# A helical minibinder on a WYL domain-containing protein

The surface covered by this binder belongs to a WYL domain-containing protein from Pseudomonadota. It comprises a helix near the amino terminus and neighbouring strands and loops, with charged side chains bordering a hydrophobic patch. The 84-residue binder lay across it, presenting its first and third helices. All structures and binding outcomes described here were computed, not measured.

Target sequence: MPTKILLEAIARKNCIEAVYNRSAVKLAPHILYTRHGEIYLDAVTMAREGKPPREVKIGSFKVTGLSEVALAPDGFRTQPVFEPEAERYAGVTLFAIEP

Starting binder sequence: MSKKKEIKKKYDKYFNKIIDYQSDIIDSYAKDKKEAAKALEAEKALGFLELLDIMKDKEVRELNKEKVKQFKKGLKNISKAIKA

A model of the two together, with the target as the first chain:
């Protein structure tokens, strides 16, 4: 479980690099929360297989599906697409980015 | 060592301890909600004491105050999530 790296990245506003569904991703992690007893990370994809995304979206990543997680040197700012008051986070947030 | 370097060293020490506490609770939750509740109770006492030490050191607290707020909110949120 890459929990320590994810907490550090959220607190410091650093990107992470990881492998998810066999793809190399660079993520801007925003929030850890629970869903049906599983831990999820909502993050903005900054790159997939080295290519920037077509659009800025928040995605949901099952934390147990993230491998080769490493803190990246890249910083980021809290993204406007992140809605911290969304219903899916209510009462189940573990750790969230500050604005 | 300069005063600025000493403050940063204390900051890094407390930051790493708080991250360790919260990550341990979250990892326990991933295994079993009941074990997470036990870990939370044990870590709340220790984590609270570490936060009080940070707050007593004014210069470390000023450097870290937003991070202290963020981690306090994190512990409160984890407590709610375990009970949900």
């Amino acid at each position: 479980m890459p929990t320590k790296i994810l907490l550090e990245a959220i607190a410091r506003k650093n990107c992470i690099e990881a492998v998810y569904n066999r793809s190399a991703v660079k993520l801007a992690p925003h929030i850890l929360y629970t869903r049906h007893g599983e831990i999820y990370l909502d993050a903005v994809t900054m790159a997939r297989e080295g290519k920037p995304p077509r659009e800025v979206k928040i995605g949901s990543f099952k934390v147990t599906g993230l491998s080769e997680v490493a803190l990246a040197p890249d910083g980021f700012r809290t993204q406007p697409v992140f809605e911290p008051e969304a219903e899916r986070y209510a009462g189940v947030t573990l750790f969230a980015i500050e604005p | 060592m300069s005063k600025k370097k000493e403050i940063k060293k204390k900051y890094d020490k407390y930051f790493n301890k708080i991250i360790d506490y919260q990550s341990d609770i979250i990892d326990s939750y991933a295994k079993d909600k009941k074990e997470a509740a036990k870990a939370l109770e044990a870590e709340k006492a220790l984590g609270f004491l570490e936060l009080l030490d940070i707050m007593k050191d004014k210069e470390v607290r000023e450097l870290n105050k937003e991070k202290v707020k963020q981690f306090k909110k994190g512990l409160k949120n984890i407590s709610k999530a375990i009970k949900a």

Each trial mutated the running best, initially the starting binder, and was compared with it.

## 1. G74S

With G74S made, recognition of the target was predicted to improve. Gly74, in the binder's third helix, had only grazed the target's Leu94 and Phe95. Serine hydrogen-bonded to the Leu94 backbone and packed against Phe95. A small hydroxyl probably suited this spot because it could reach the strand's main chain without crowding it. The variant became the running best.

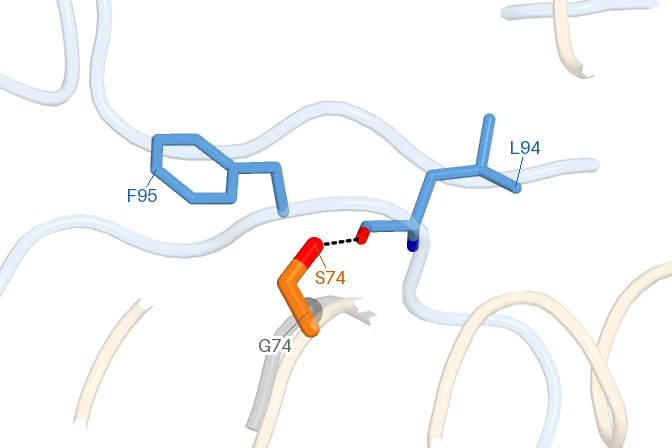
G74S beside the target's Leu94 and Phe95, with the old side chain gray, the new one orange and target residues blue. In every panel, a dashed line is a polar contact in that particular model; the description keeps to bonds found in a majority of the models.

## 2. D12R/N77L

D12R/N77L was flagged as probably looser than the running best. In the first helix, the binder's Asp12 had formed a salt bridge with the target's Arg12. The new arginine paired with the target's Glu8 instead, but brought like charges together. Leu77 packed on the target's Thr93, which asparagine had only brushed, while the binder's Gln70 lost its hydrogen bond to the target's Ala96 backbone. Repulsion may have outweighed the gains, and the pair was discarded.

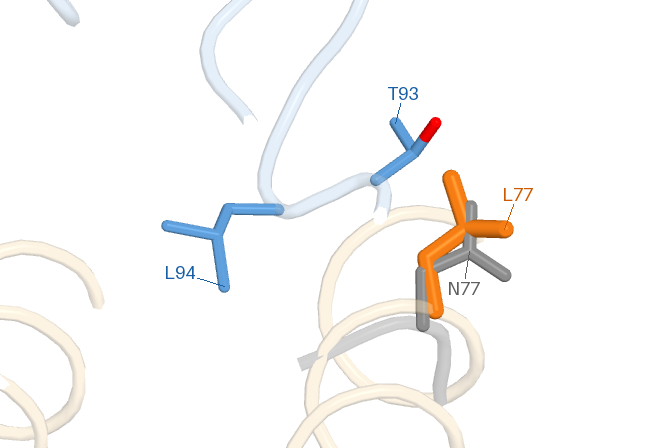
N77L with the target's Thr93 and Leu94.

## 3. F15L/K80N

Bearing F15L/K80N, the binder was predicted to bind less strongly. Its Phe15 had spanned Glu8, Ala11 and Arg12 on the target helix, whereas leucine reached only Arg12. Position 80 skimmed the target's Gly91 as either lysine or asparagine. Losing the broad aromatic face was the likelier cause, and neither mutation was kept.

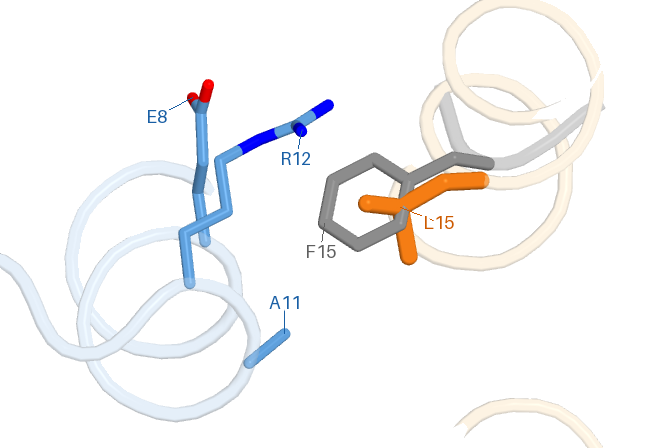
F15L with the target's Glu8, Ala11 and Arg12.

## 4. A30V/K80E/A81R/A84L

The predicted verdict on A30V/K80E/A81R/A84L was much worse. Val30 packed on the target's Ile39, and Arg81 kept alanine's contact with the target's Val92 while adding a hydrogen bond to the Gly91 backbone. However, Glu80 and Leu84 lost their predecessors' light contacts with that loop, and the binder's Tyr29 left the target's Thr34, Gly37 and Ile39. The binder may have been reseated, though no single mutation could be blamed. The set was dropped.

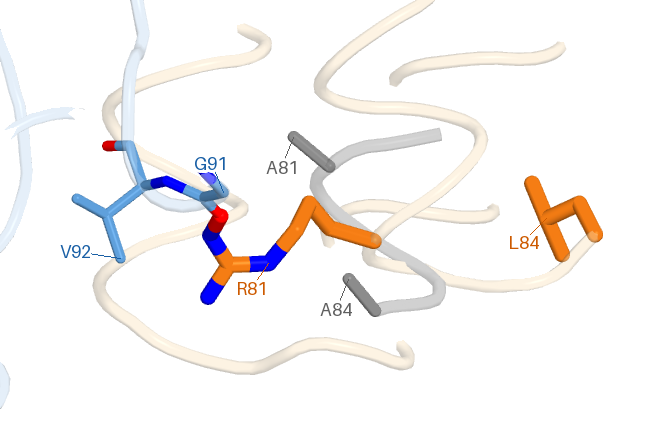
A81R and A84L near the target's Gly91 and Val92, with the old binder laid onto the new pose.

## 5. F15D/A81G

Modelled with the target, the F15D/A81G variant appeared to be a weaker binder. Asp15 exchanged the ring's broad packing for a salt bridge to the target's Arg12, and Gly81 no longer reached the target's Val92. The binder's Ser74 also lost its packing on the target's Phe95. New contacts elsewhere apparently could not replace the nonpolar surface removed from both helices, and the running best stood.

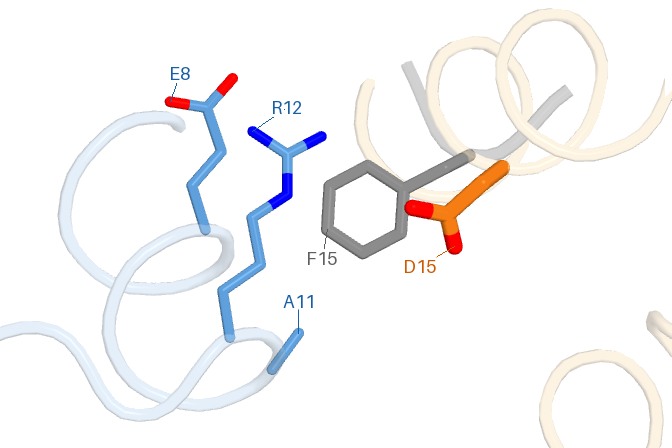
F15D with the target's Glu8, Ala11 and Arg12.

## 6. S23A/K67I/I78V/A81I

Once S23A/K67I/I78V/A81I was introduced, predicted recognition improved. Ala23 still packed on the target's Thr3 and Lys4, and Val78 on its Leu94. Ile67 gave up lysine's hydrogen bond to the target's Ala11 backbone, while Ile81 extended packing from Val92 to Gly91 in the target loop. Fuller nonpolar coverage of that loop may have helped, as may alanine's preference for helices. All four were carried forward, their separate effects unknown.

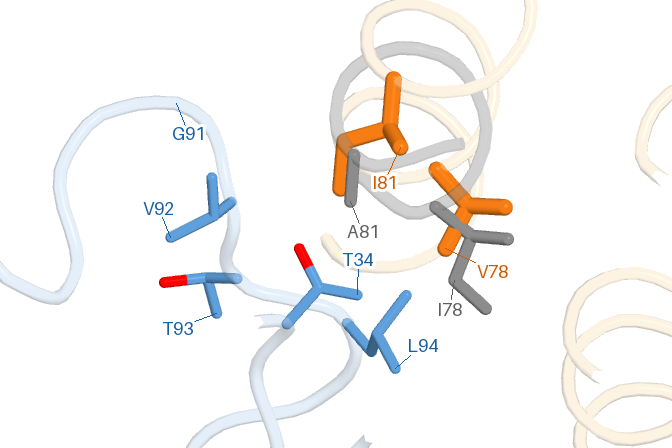
A81I and I78V with the target's Thr34, Gly91, Val92, Thr93 and Leu94.

## 7. Y11F/D32G/E66L/Q70A

Y11F/D32G/E66L/Q70A registered as probably tighter than the running best. Ala70 kept contact with the target's Phe95 but surrendered glutamine's packing on Glu98 and hydrogen bond to the Ala96 backbone. Leu66 now brushed the target's Glu98, and the binder's Lys69 packed against it. Position 11 still only grazed the target's Arg12, and loop position 32 stayed clear. Removing acidic Glu66 and shortening residue 70 may have eased lysine's approach to Glu98. The whole set was retained.

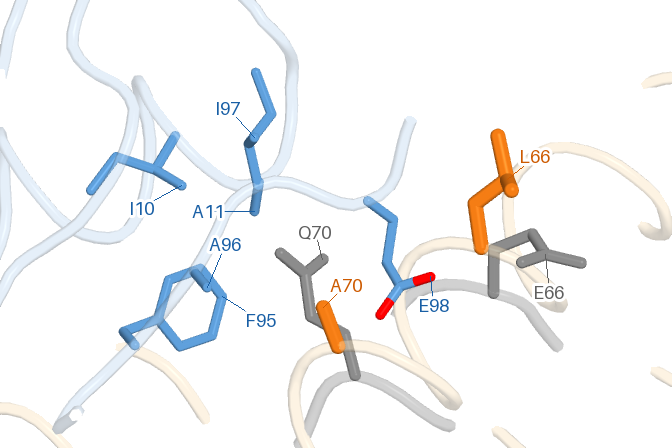
Q70A and E66L with target residues including Phe95, Ala96 and Glu98.

## 8. F11Y/I26F

Carrying F11Y/I26F, the binder was expected to bind far less strongly. Tyr11 restored the earlier residue and its glancing contact with the target's Arg12. Phe26 kept isoleucine's partners on the target, Thr3, Leu7 and Leu94, and added Leu32 and Phe95, but the binder's Phe71 lost its own hold on Phe95. The ring probably overfilled a site that already fitted isoleucine. Both mutations were rejected.

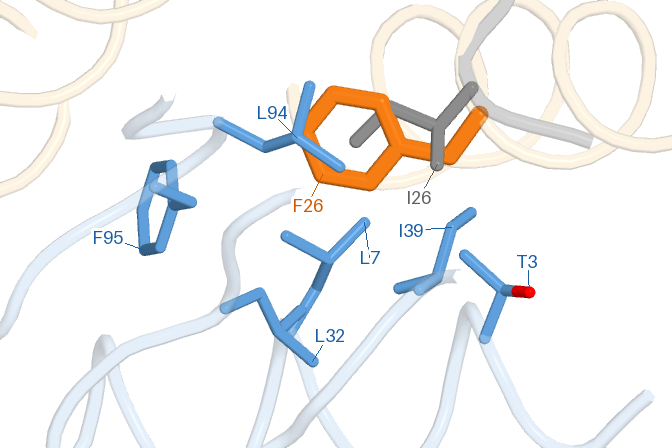
I26F among the target's Thr3, Leu7, Leu32, Ile39, Leu94 and Phe95.

## 9. K58P

In a word, the prediction for K58P was worse. Neither residue, at the start of the binder's third helix, made steady contact with the target, and the binder's Phe71 even gained packing on the target's Ala11. The contacts did not explain the result, although proline's rigid backbone might have altered how the helix was set. Lys58 stayed.

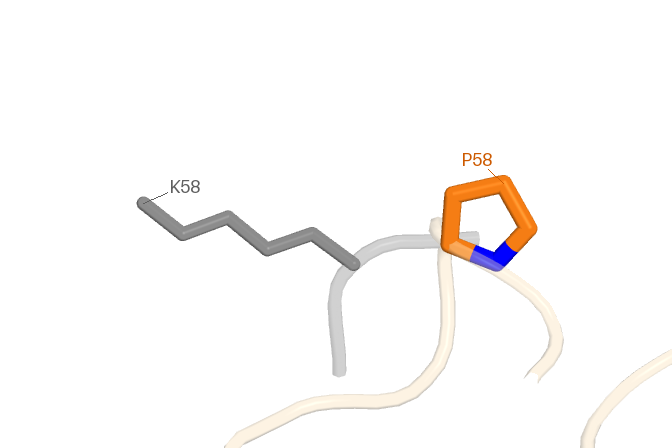
K58P, with the old binder laid onto the new pose and no target residue near enough to draw.

## 10. F11L/V78S

In the modelled complex, F11L/V78S appeared to be a much weaker binder. Leu11 lost a marginal contact with the target's Arg12, and Ser78 lost valine's packing on the target's Leu94. The binder's Ile81 now reached Leu94, but its Ala70 and Lys73 left the target's Phe95 and Glu98, respectively. A small polar residue was probably a poor cover for the hydrophobic patch, though it was not tested alone. The pair was set aside.

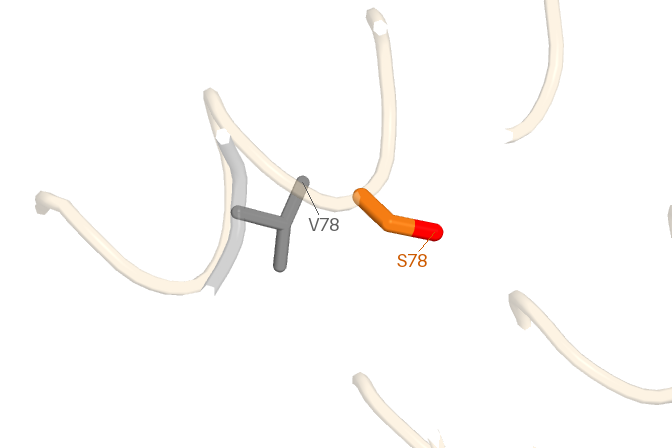
V78S, with the old binder laid onto the new pose and no target residue close enough to show.

## 11. D12N/K69R

With D12N/K69R in place, recognition was predicted to improve. The binder's Asn12 traded a salt bridge with the target's Arg12 for a faint contact. Arg69, like lysine before it, packed on the target's Glu98 and formed a salt bridge with it. Arginine's guanidinium group may have paired better with the carboxylate, but the contacts showed no clear gain. Both mutations joined the running best.

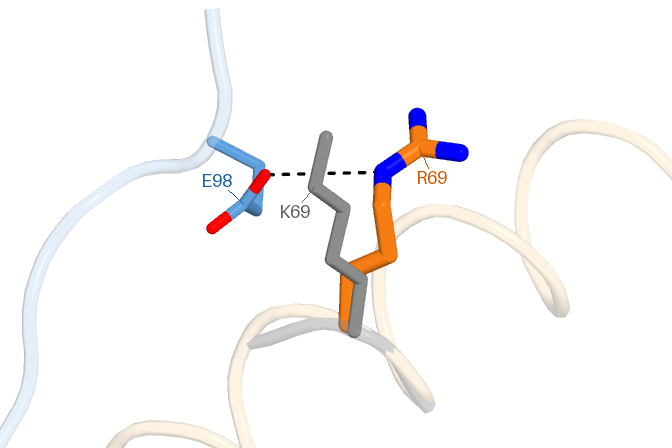
K69R with the target's Glu98.

## 12. Q22L/L63A

Q22L/L63A was marked as probably tighter than the running best. The binder's Gln22 had rested on the target's Leu7, whereas leucine packed on Phe95, plausibly a better match between nonpolar surfaces. Ala63 gave up slight contacts with the target's Ala11 and Arg12. Elsewhere, the binder's Asn12 gained a hydrogen bond to the target's Arg12, and its Ala30 moved from the target's Ile39 to Met1. The two mutations were adopted together.

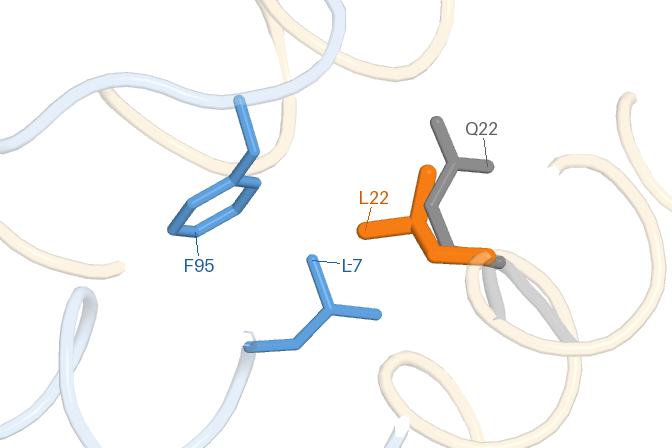
Q22L with the target's Leu7 and Phe95.

## 13. I19V/D57N

Bearing I19V/D57N, the binder had essentially unchanged predicted affinity. Val19, in the first helix, packed on the target's Lys4 and Leu7 as isoleucine had, suggesting that the extra carbon was dispensable. Loop position 57 had no steady target contact in either form. The running best remained.

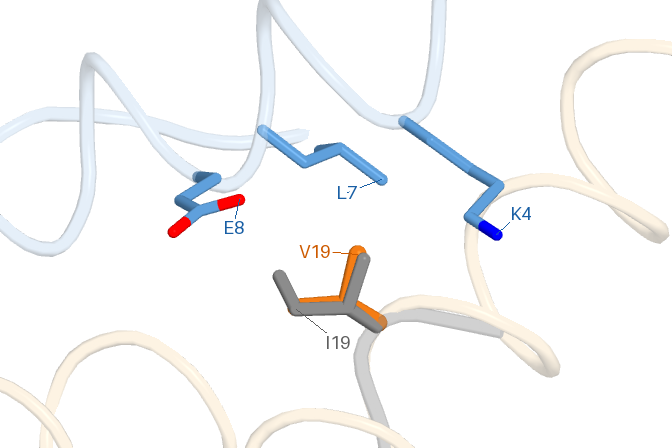
I19V with the target's Lys4, Leu7 and Glu8.

## 14. I19V/K83N

The predicted effect of I19V/K83N was, in a word, neutral. Val19 again preserved packing on the target's Lys4 and Leu7, and position 83, late in the third helix, stayed off the target. The binder's Ala30 lost contact with the target's Met1 at no evident cost. Neither mutation was kept.

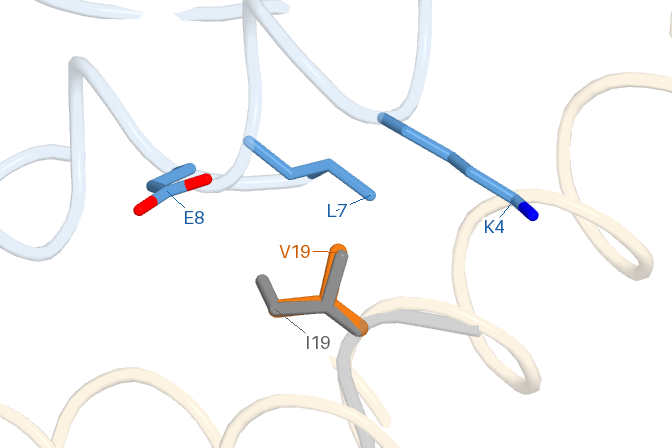
I19V beside Lys4, Leu7 and Glu8 of the target.

## 15. Y29I

Modelled in the complex, the Y29I variant seemed no different as a binder. Its Tyr29 had packed on the target's Thr34 and Ile39, whereas isoleucine only brushed Thr34 and Leu94. The target's Met1 changed partners from the binder's Ala30 to Asp27. The ring at this edge of the interface apparently contributed little, though the running best retained it.

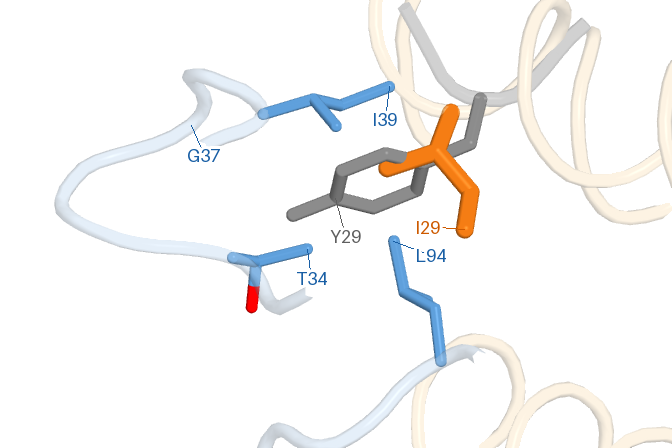
Y29I with the target's Thr34, Gly37, Ile39 and Leu94.

## 16. D27P/L66K/I67L/F71Y

When D27P/L66K/I67L/F71Y was made, predicted recognition deteriorated sharply. The binder's Asp27 had hydrogen-bonded to the target's Thr3, while Leu66, Ile67 and Phe71 had packed on the target's Glu98, Ala11 and Phe95, respectively. The variant could not be placed reliably, so its new contacts were unknown. Proline may have distorted the first helix, or tyrosine's hydroxyl may have fitted poorly near Phe95. The set was discarded.

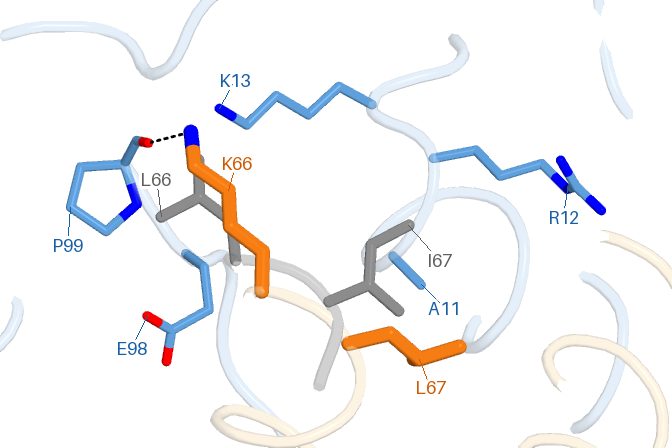
L66K and I67L with the target's Ala11, Arg12, Lys13, Glu98 and Pro99.

## 17. A30G/R61T

A30G/R61T came out as probably indistinguishable from the running best. Gly30 lost alanine's packing on the target's Met1, and position 61 in the third helix remained out of contact. The binder's Ile26, Ala70 and Ile81 gained packing on the target's Ile39, Glu98 and Gly91, respectively, perhaps offsetting a minor loss. The mutations were not carried forward.

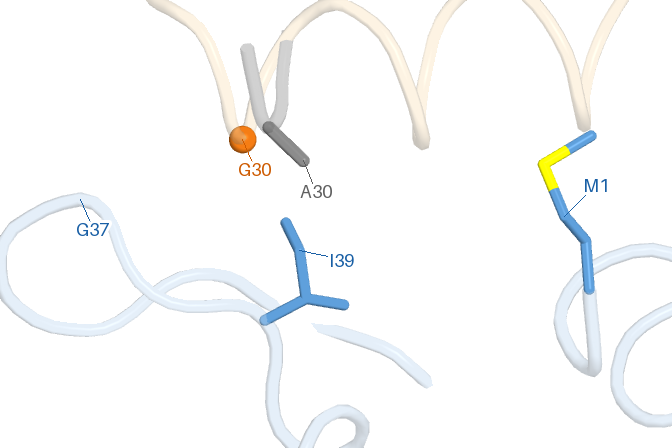
A30G with the target's Met1, Gly37 and Ile39.

## 18. N12D/I19V/Y29R/K31E

Carrying N12D/I19V/Y29R/K31E, the binder was expected to bind about as strongly as before. Its Asp12 restored the salt bridge to the target's Arg12 in place of a hydrogen bond, and Val19 held the target's Lys4 and Leu7. Arg29 abandoned the target's Thr34 and Ile39, while position 31 stayed clear. The binder's Val78 left the target's Leu94, but Ile81 and Ile82 packed there instead, possibly compensating. The running best was unchanged.

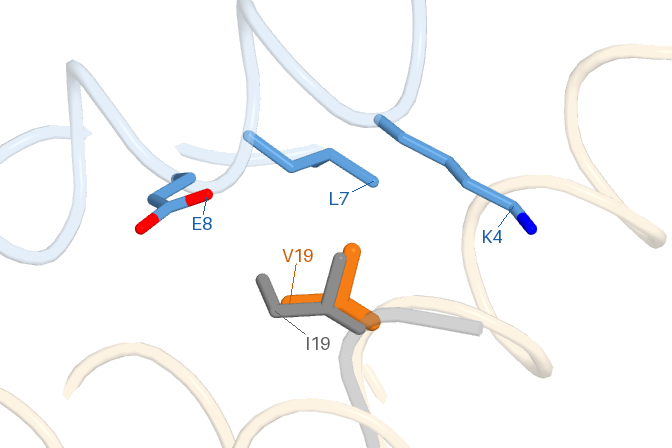
I19V against the target's Lys4, Leu7 and Glu8.

## The final design

The overall best was the design from trial 12. It was predicted to bind far better than the starting binder, with a confidently modelled interface.

Final binder sequence: MSKKKEIKKKFNKYFNKIIDYLADIIDSYAKGKKEAAKALEAEKALGFLELLDIMKDKEVREANKLIVRAFKKSLKNVSKIIKA

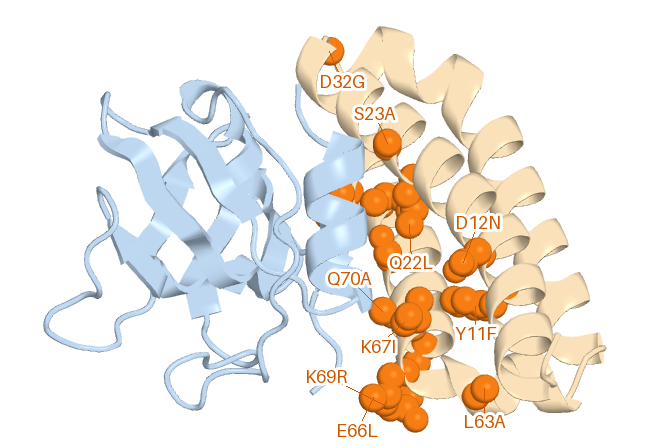
The final complex, with the target pale blue, the binder pale orange and side chains that differ from the start as orange spheres.

## What this target wants from a binder

The predictions favored close-fitting nonpolar coverage of the target's Leu7, Val92, Leu94 and Phe95. The binder supplied it through Leu22, Ile26, Ala70, Phe71, Val78 and Ile81, with isoleucine or valine at 19. They also favored an aromatic ring at binder position 15 across the target's Glu8, Ala11 and Arg12, and serine at 74 to bond with the target's Leu94 backbone. G74S was the only gain shown by a mutation alone, so most other preferences remained inferences.

Around this core, the favored design matched the target's polar groups: Asp20 to the target's Lys4, Asp27 to its Thr3, and Arg69 and Lys73 to its Glu98. Asparagine or aspartate at binder position 12 suited the target's Arg12, while positions 29 and 30 tolerated the loss of their packing.

The predictions disfavored proline at 58, as well as variants containing arginine at 12, a smaller residue at 15, a bulky ring at 26, serine at 78, glycine or arginine at 81, or proline at 27. Across these models, fit appeared to matter more than simply reaching additional target residues.